# Reading a nanobody interface, side chain by side chain

The target is a DUF6883 domain-containing protein from Methylobacteriaceae.

Target sequence: MIDEGWWPVLEIPDGKLVDYLLNPEHPTGGPKARFFLSFGFDRSRPQELGRALLAQADALYGTEALRLVQVDGRVRLVVEGPIAAPDGRRPRVRVVWQQQAAIAWRLITAVPLTR

Starting nanobody, numbered sequentially rather than by an antibody scheme: QVQLVESGGGLVQAGGSLRLSCAASGRPASKFNMGWYRQAPGKQRELVAAIAVDGTTNYGDFVKGRFTISRGNAKNTVYLQMNSLSVEDTAVYYCAATPPVKGISSLRWSEFFIYWGQGTQVTVSS

Modelled complex:
Amino acid sequence: MIDEGWWPVLEIPDGKLVDYLLNPEHPTGGPKARFFLSFGFDRSRPQELGRALLAQADALYGTEALRLVQVDGRVRLVVEGPIAAPDGRRPRVRVVWQQQAAIAWRLITAVPLTR
Amino acid sequence: QVQLVESGGGLVQAGGSLRLSCAASGRPASKFNMGWYRQAPGKQRELVAAIAVDGTTNYGDFVKGRFTISRGNAKNTVYLQMNSLSVEDTAVYYCAATPPVKGISSLRWSEFFIYWGQGTQVTVSS
């Protein structure tokens, strides 16, 4: 393990952006997708949402807004705070990553915060 | 956050060499996947080279062994050694950084750079 390995390696699964978070027709993800699309994110440019989620985690690194929790025997990294949207707004979102290996974390979901 | 400042650009004759430097401040470059991109007038920004925190490198197809990305001995610097330059290499060159991320098969990690420098001009004369 190298010295840089203490920062989690974040993983965005195949289809998580295009087929879930940016897919307004997804059975459970549709409302989340409509939220992101309303801020100018676009299914044809999924990397923009990916960059916004990574930037949020990086900006909040080492703060109380980024915390470890345990859910059903699995460890999750929960990040709450603003993301930079393509239309210039900064909606607040809760982003959940789940531990896959000692330092590897996989994107589970991102949901709007009401405040 | 992290600030990135490029240097080493300038005017060079075709066939010549240049070495670009990127200095990171705020946080060490060693904590990031780092990359070099370029943009010529009227063209889209394109990947030149990238180096992951684990040392794995990636190059744009047009590079063909002419350029080499490397990390400096200090943890704050990344270099782009550019050899056998031609007029087609004329562009603004940008340093970029992103925290360690694994891309999926349809999206590569080099699509997730989130920090960018201001750019340094490289001009190759014939």

All structures and effects on binding described here are computer predictions, not measurements.

## Around the target's Asp58 and Leu54

The first candidate, Y115N in the binder's CDR3 loop, ranks worse than the starting design. Tyr115 lies against the target's Asp58 and hydrogen-bonds to it. Asparagine is also polar, but probably lacks the reach and surface to do both jobs. The variant has no reliable modelled pose, and the starting design remains the parent, the best design so far.

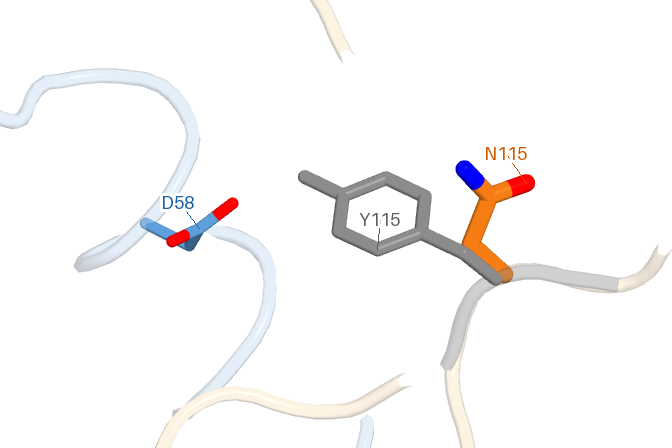
Y115N overlaid on the parent's pose beside target Asp58, with the old side chain in gray, the new one in orange and the target in blue. Here and below, any dashes link polar atoms that lie close in one sampled model; the description keeps to bonds found in a majority of the models.

P99W, also in CDR3, is predicted to destabilize the complex. Pro99 rests against the target's Trp7 and Asp58. Tryptophan offers more surface, but it may be too large here, and it gives up proline's restraint on the backbone. Its own contacts are uncertain.

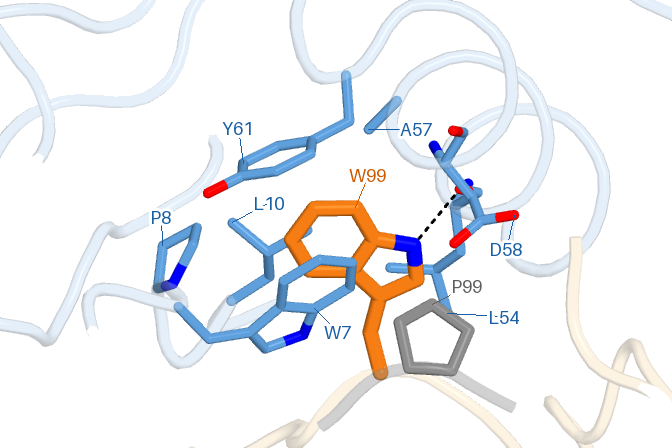
P99W among target residues including Trp7, Leu54, Asp58 and Tyr61.

Pairing F32Y in CDR1 with I114W in CDR3 gives a candidate that ranks worse. In the parent, Phe32 only grazes the target's Asp58, while Ile114 sits on Arg51 and Ala55 of a target helix. A bulky indole could crowd that helix, but with two mutations and no dependable structure, neither can be singled out.

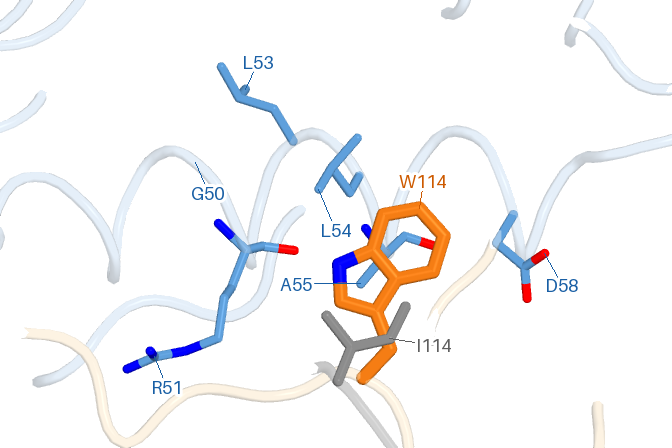
I114W superimposed on the parent's pose, near target Arg51, Leu54 and Ala55.

V101P in CDR3 is predicted to be damaging. Val101 touches the target's Leu54, and its neighbors on both sides form backbone hydrogen bonds with the target's Leu10. The variant cannot be placed with confidence, but proline, with its restricted backbone and missing amide hydrogen, plausibly disturbs this pairing.

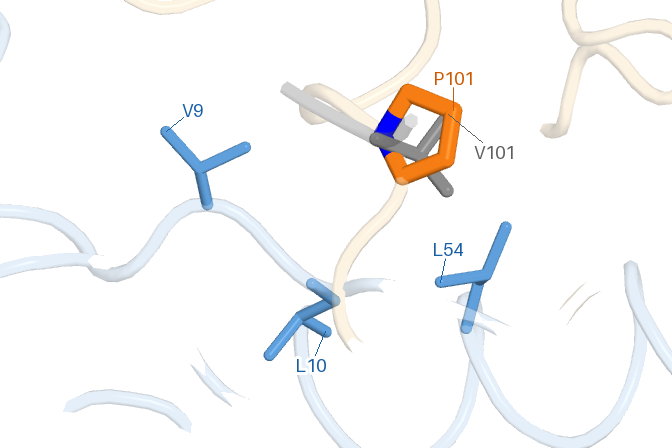
V101P laid onto the parent's pose, with target Val9, Leu10 and Leu54.

## CDR3 along the target's strand

With G103I, the candidate ranks better. Gly103 has no lasting contact with the target, whereas isoleucine meets the target's strand residue Ile12. The binder's Val101 now reaches Ile12 too, Lys102 gains a backbone hydrogen bond to it, and Ile104 settles against target Glu11. In exchange, packing is lost between binder Lys102 and target Val9, Ile104 and Asp14, and Leu107 and Pro46.

A likely explanation is that isoleucine covers a hydrophobic spot while its branched side chain favors the extended backbone needed for strand pairing. This candidate becomes the parent.

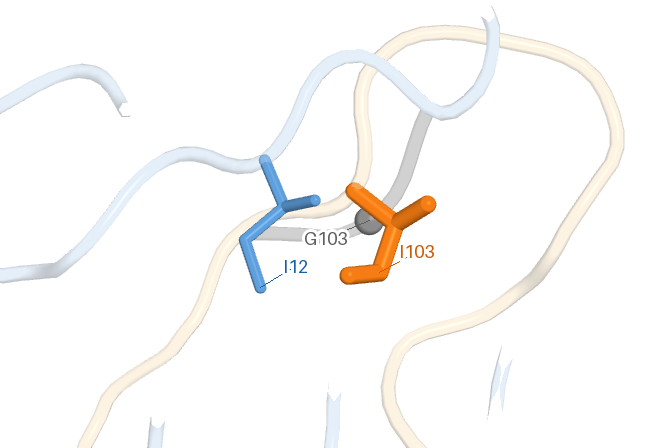
G103I next to the target's Ile12.

At the same position, I103F ranks worse than the new parent. Phenylalanine is hydrophobic too, yet the model finds no convincing arrangement for this variant. The contact with the target's Ile12 seems to depend on shape, with a compact branched side chain fitting better than a flat ring. Ile103 stays.

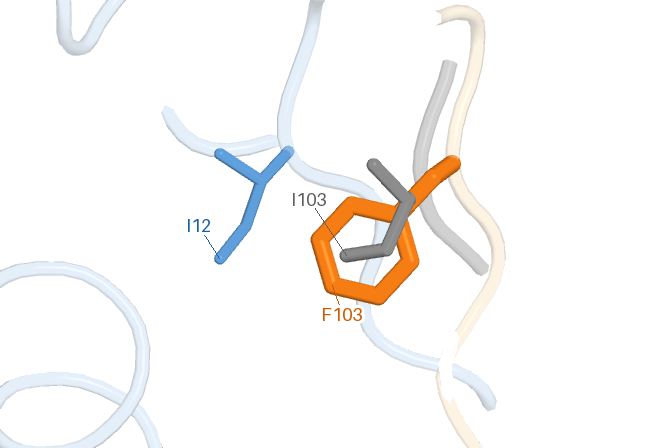
I103F with the target's Ile12.

Together, P100F and I104V are predicted to destabilize the complex severely. Pro100 lies against the target's Trp7 and Val9 and pairs its backbone with Leu10. Ile104 contacts the target's Glu11, Pro13 and Arg106, with backbone hydrogen bonds to Ile12 and Asp14. The candidate adds bulk at one end of this paired stretch and trims it at the other. Its pose is unresolved, and either change could contribute.

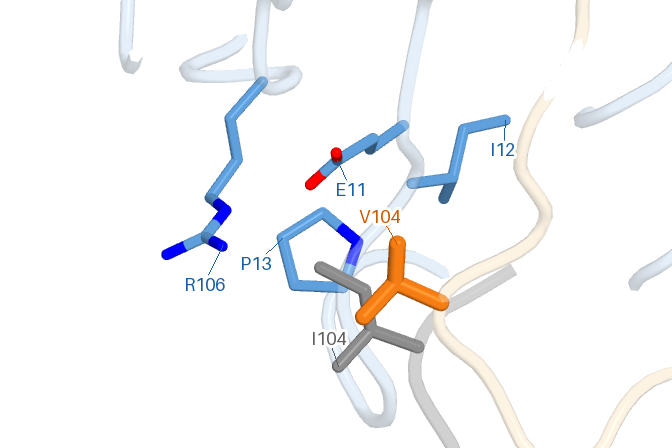
I104V beside target Glu11, Ile12, Pro13 and Arg106.

P100M on its own ranks worse. Methionine is nonpolar like proline, but long and flexible. Although the new contacts cannot be trusted, both replacements at this position fit the idea that proline's small ring suits the target's Trp7 and Val9 and holds the backbone ready to bond with Leu10.

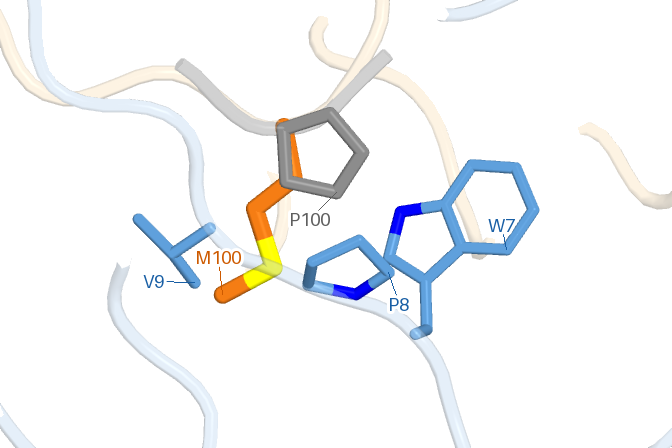
P100M near target Trp7, Pro8 and Val9.

The next candidate combines V101L with F112D and ranks far worse. Val101 contacts the target's Ile12 and Leu54, while Phe112, later in CDR3, covers Gln47, Gly50, Arg51 and Leu54 on the target's helical face. Burying a charged aspartate in place of that ring would probably be costly. No reliable pose emerges, however, and the leucine's share is unknown.

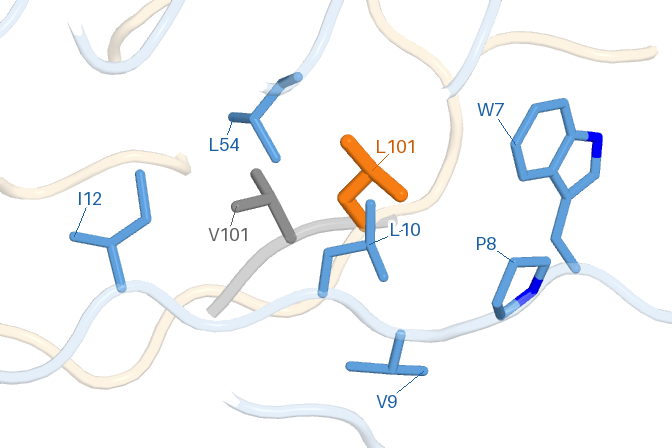
V101L among target residues including Leu10, Ile12 and Leu54.

I104Y is predicted to be damaging. Tyrosine adds a hydrogen bond to the target's Glu11 and lies against Glu11, Pro13 and Asp14, but loses isoleucine's contact with Arg106 and its backbone bonds to Ile12 and Asp14. The binder's Lys102 also leaves Glu11, and Leu107 shifts from target Asp14 to Pro46. The new hydrogen bond apparently does not make up for the altered fit.

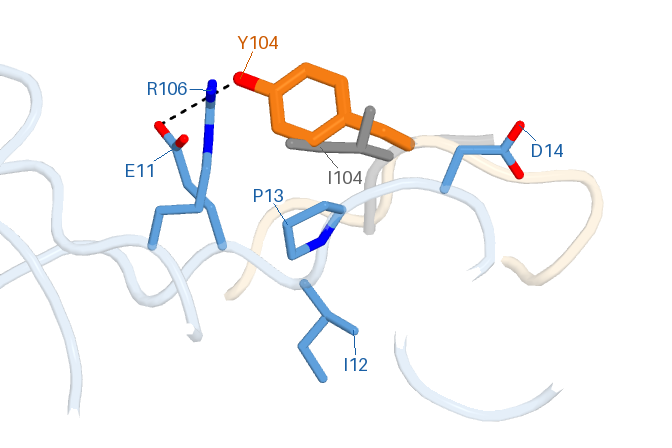
I104Y alongside target Glu11 through Asp14 and Arg106.

## Near the target's Gln47 and Asp14

E111Q in CDR3 is predicted to be tolerated, ranking about level with the parent. Both residues make a backbone hydrogen bond to the target's Arg51, which may be why removing the charge matters little. Elsewhere, binder Lys31 gains contact with target Glu4, and binder Ile104 loses contact with target Arg106. The parent keeps Glu111.

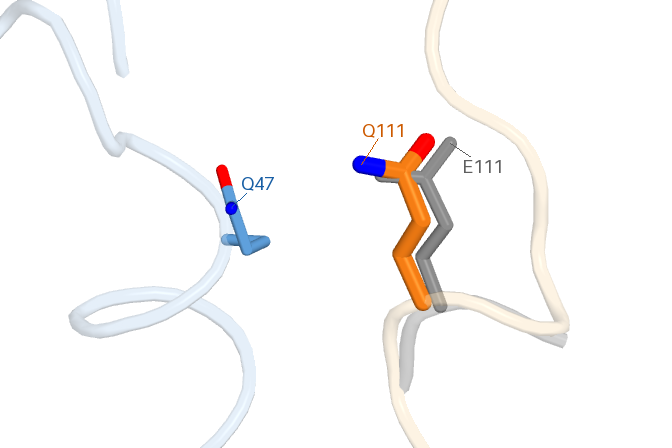
E111Q beside the target's Gln47.

S105G, in the middle of CDR3, ranks far better. Ser105 hydrogen-bonds to the target's Asp14, and glycine hardly brushes that residue. The gains appear farther along the loop, where Leu107 now rests on the target's Gln47 and Glu111 hydrogen-bonds to it.

Glycine can adopt backbone angles that are difficult for other residues, so it may let the loop turn more comfortably toward the helix. Giving up a local hydrogen bond can be worthwhile if the neighbors fit better. S105G joins G103I in the parent.

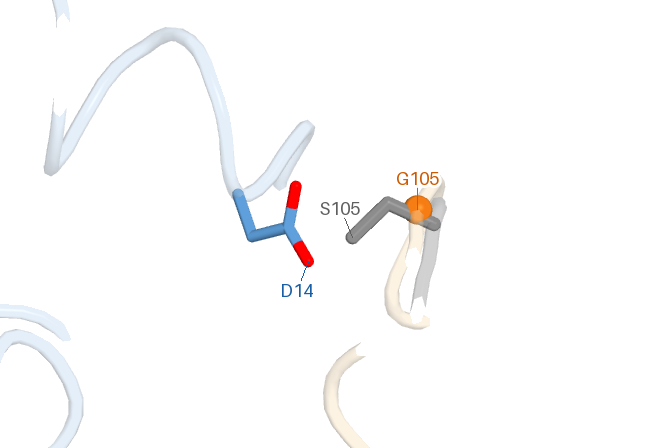
S105G next to the target's Asp14.

Combining K102E and F112P is predicted to be highly damaging. Lys102 pairs its backbone with the target's Leu10 and Ile12 and lies against Glu11, so glutamate here could bring like charges together. Proline at 112 removes the ring that covers the target's helix and constrains the loop. Both are plausible liabilities, and there is no trustworthy structure to help separate them.

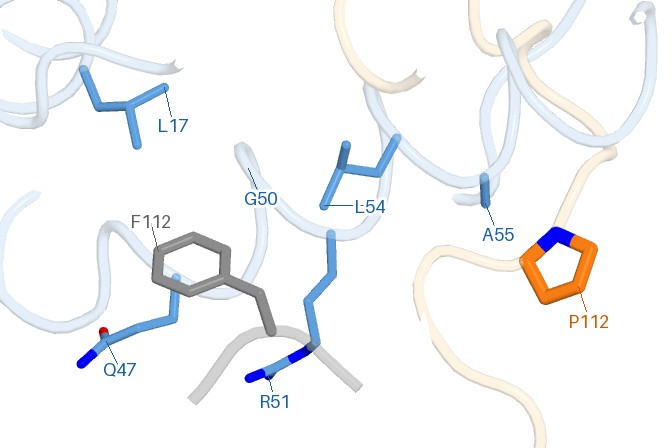
F112P overlaid on the parent's pose, near target Gln47, Gly50, Arg51 and Leu54.

## CDR1 and the two sides of CDR3

A candidate carrying R27S in CDR1 and I104F in CDR3 ranks worse. Arg27 forms a salt bridge with the target's Asp58, while serine makes no consistent contact. Phe104 keeps isoleucine's partners and backbone bonds. Elsewhere, binder Gln1 picks up target Asp58 and Ala59, and Pro99 picks up Trp7, but Lys102 loses Glu11 and Leu107 loses Gln47. The missing salt bridge is a tempting explanation, though the ring at 104 may also unsettle the loop.

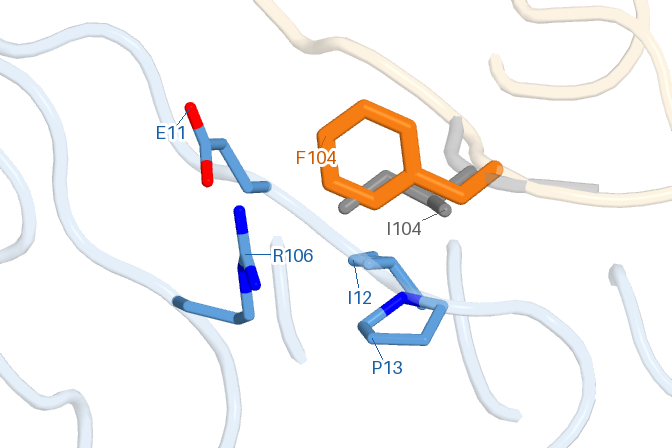
I104F with target Glu11, Ile12, Pro13 and Arg106.

F112Y with F113G is predicted to destabilize the complex greatly. Phe112 sits over the target's Gly50 and its helical neighbors, where an added hydroxyl might lack room or a partner. Phe113 only skims the target's Arg51, but it could support the loop's shape in a way glycine cannot. With the pose uncertain, both ideas remain conjecture.

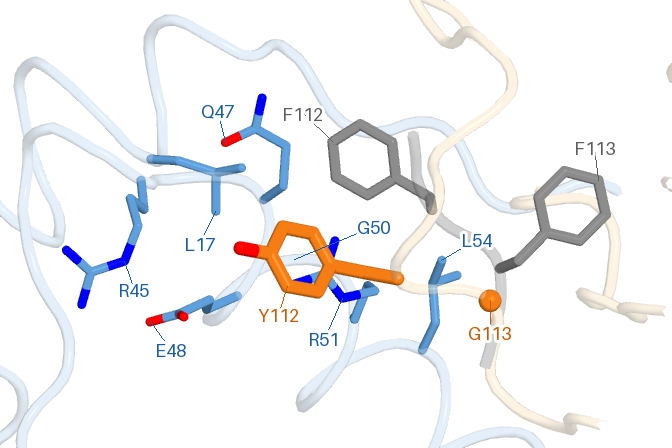
F112Y and F113G laid onto the parent's pose, with target residues including Gln47, Gly50, Arg51 and Leu54.

I104Y, now made in the parent containing Gly105, again ranks worse. This time tyrosine preserves the backbone bonds to the target's Ile12 and Asp14 while hydrogen-bonding to Glu11, so broken strand pairing cannot explain both results. What recurs is the loss of contact with target Arg106 and between binder Lys102 and target Glu11. Here the binder's Leu107 and Glu111 also let go of target Gln47, with Leu107 moving to Pro46. The larger ring seems to disturb its neighbors.

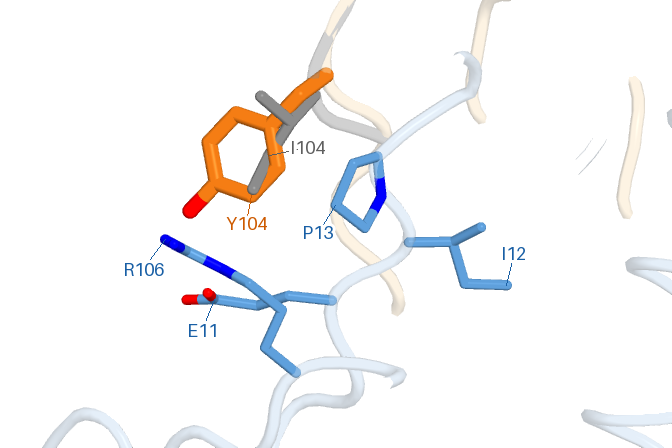
I104Y near target Glu11, Ile12, Pro13 and Arg106.

F32Y in CDR1 and S110Y in CDR3 are together predicted to be advantageous. Where Phe32 made only glancing contact, Tyr32 presses against the target's Asp58 and hydrogen-bonds to it. The binder's Arg27 adds a hydrogen bond to the backbone of Asp58. Position 110 has no steady target contact before or after.

The contacts point toward Tyr32, whose hydroxyl suits a carboxylate, but neither mutation is tested alone. If Tyr32 does help, I114W or the different parent may account for its earlier result. Both mutations are carried forward.

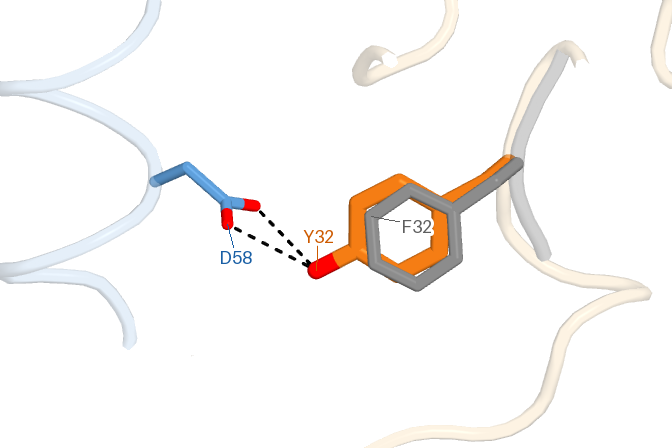
F32Y beside the target's Asp58.

K102R leaves the ranking essentially unchanged. Arginine keeps the backbone bonds to the target's Leu10 and Ile12 and forms a salt bridge with Glu11, where lysine simply made contact. It also brings its positive charge near the target's Arg106, so attraction and repulsion may roughly cancel. Lys102 is retained.

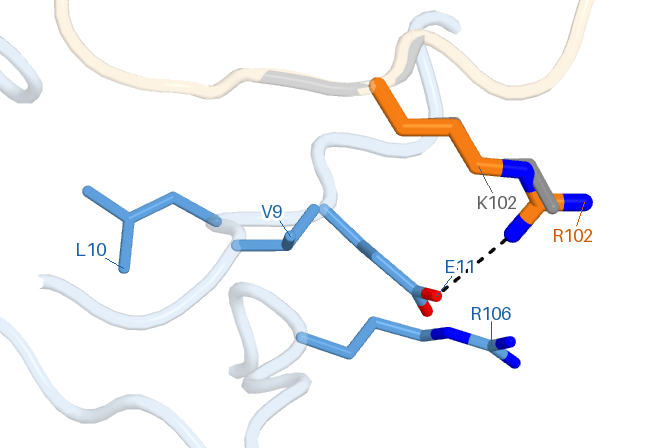
K102R with target Val9, Leu10, Glu11 and Arg106.

## The whole interface

The best design overall carries F32Y, G103I, S105G and S110Y. It ranks far better than the starting nanobody, and its interface is predicted with confidence.

Final sequence: QVQLVESGGGLVQAGGSLRLSCAASGRPASKYNMGWYRQAPGKQRELVAAIAVDGTTNYGDFVKGRFTISRGNAKNTVYLQMNSLSVEDTAVYYCAATPPVKIIGSLRWYEFFIYWGQGTQVTVSS

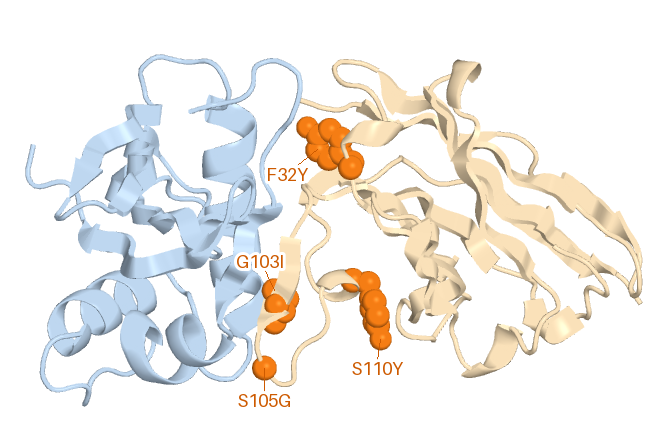
The final complex, with the target in pale blue, the binder in pale orange and the side chains that differ from the start as orange spheres.

The predictions favor a CDR3 that pairs with the target's strand, using the backbones of Pro100, Lys102 and Ile104 to bond with target Leu10, Ile12 and Asp14. Compact nonpolar side chains suit this stretch: proline at 99 and 100, valine at 101, and isoleucine at 103 and 104. Position 102 accepts lysine or arginine. Glycine is preferred to serine at 105, apparently helping Leu107 and Glu111 reach the target's Gln47.

On the target's helical face, the favored design keeps Phe112 over Gly50 and Leu54, and Ile114 against Arg51, Leu54 and Ala55. It surrounds the target's Asp58 with long hydrogen-bond donors: the binder's Tyr32, Tyr115 and positively charged Arg27.

The predictions argue against aromatic bulk at binder positions 99, 103 and 104, methionine at 100, proline at 101 and asparagine at 115. Replacing Phe112 also looks risky, although every such candidate carries a second mutation. Above all, they favor side chains that fit the target while leaving the rest of the loop well seated.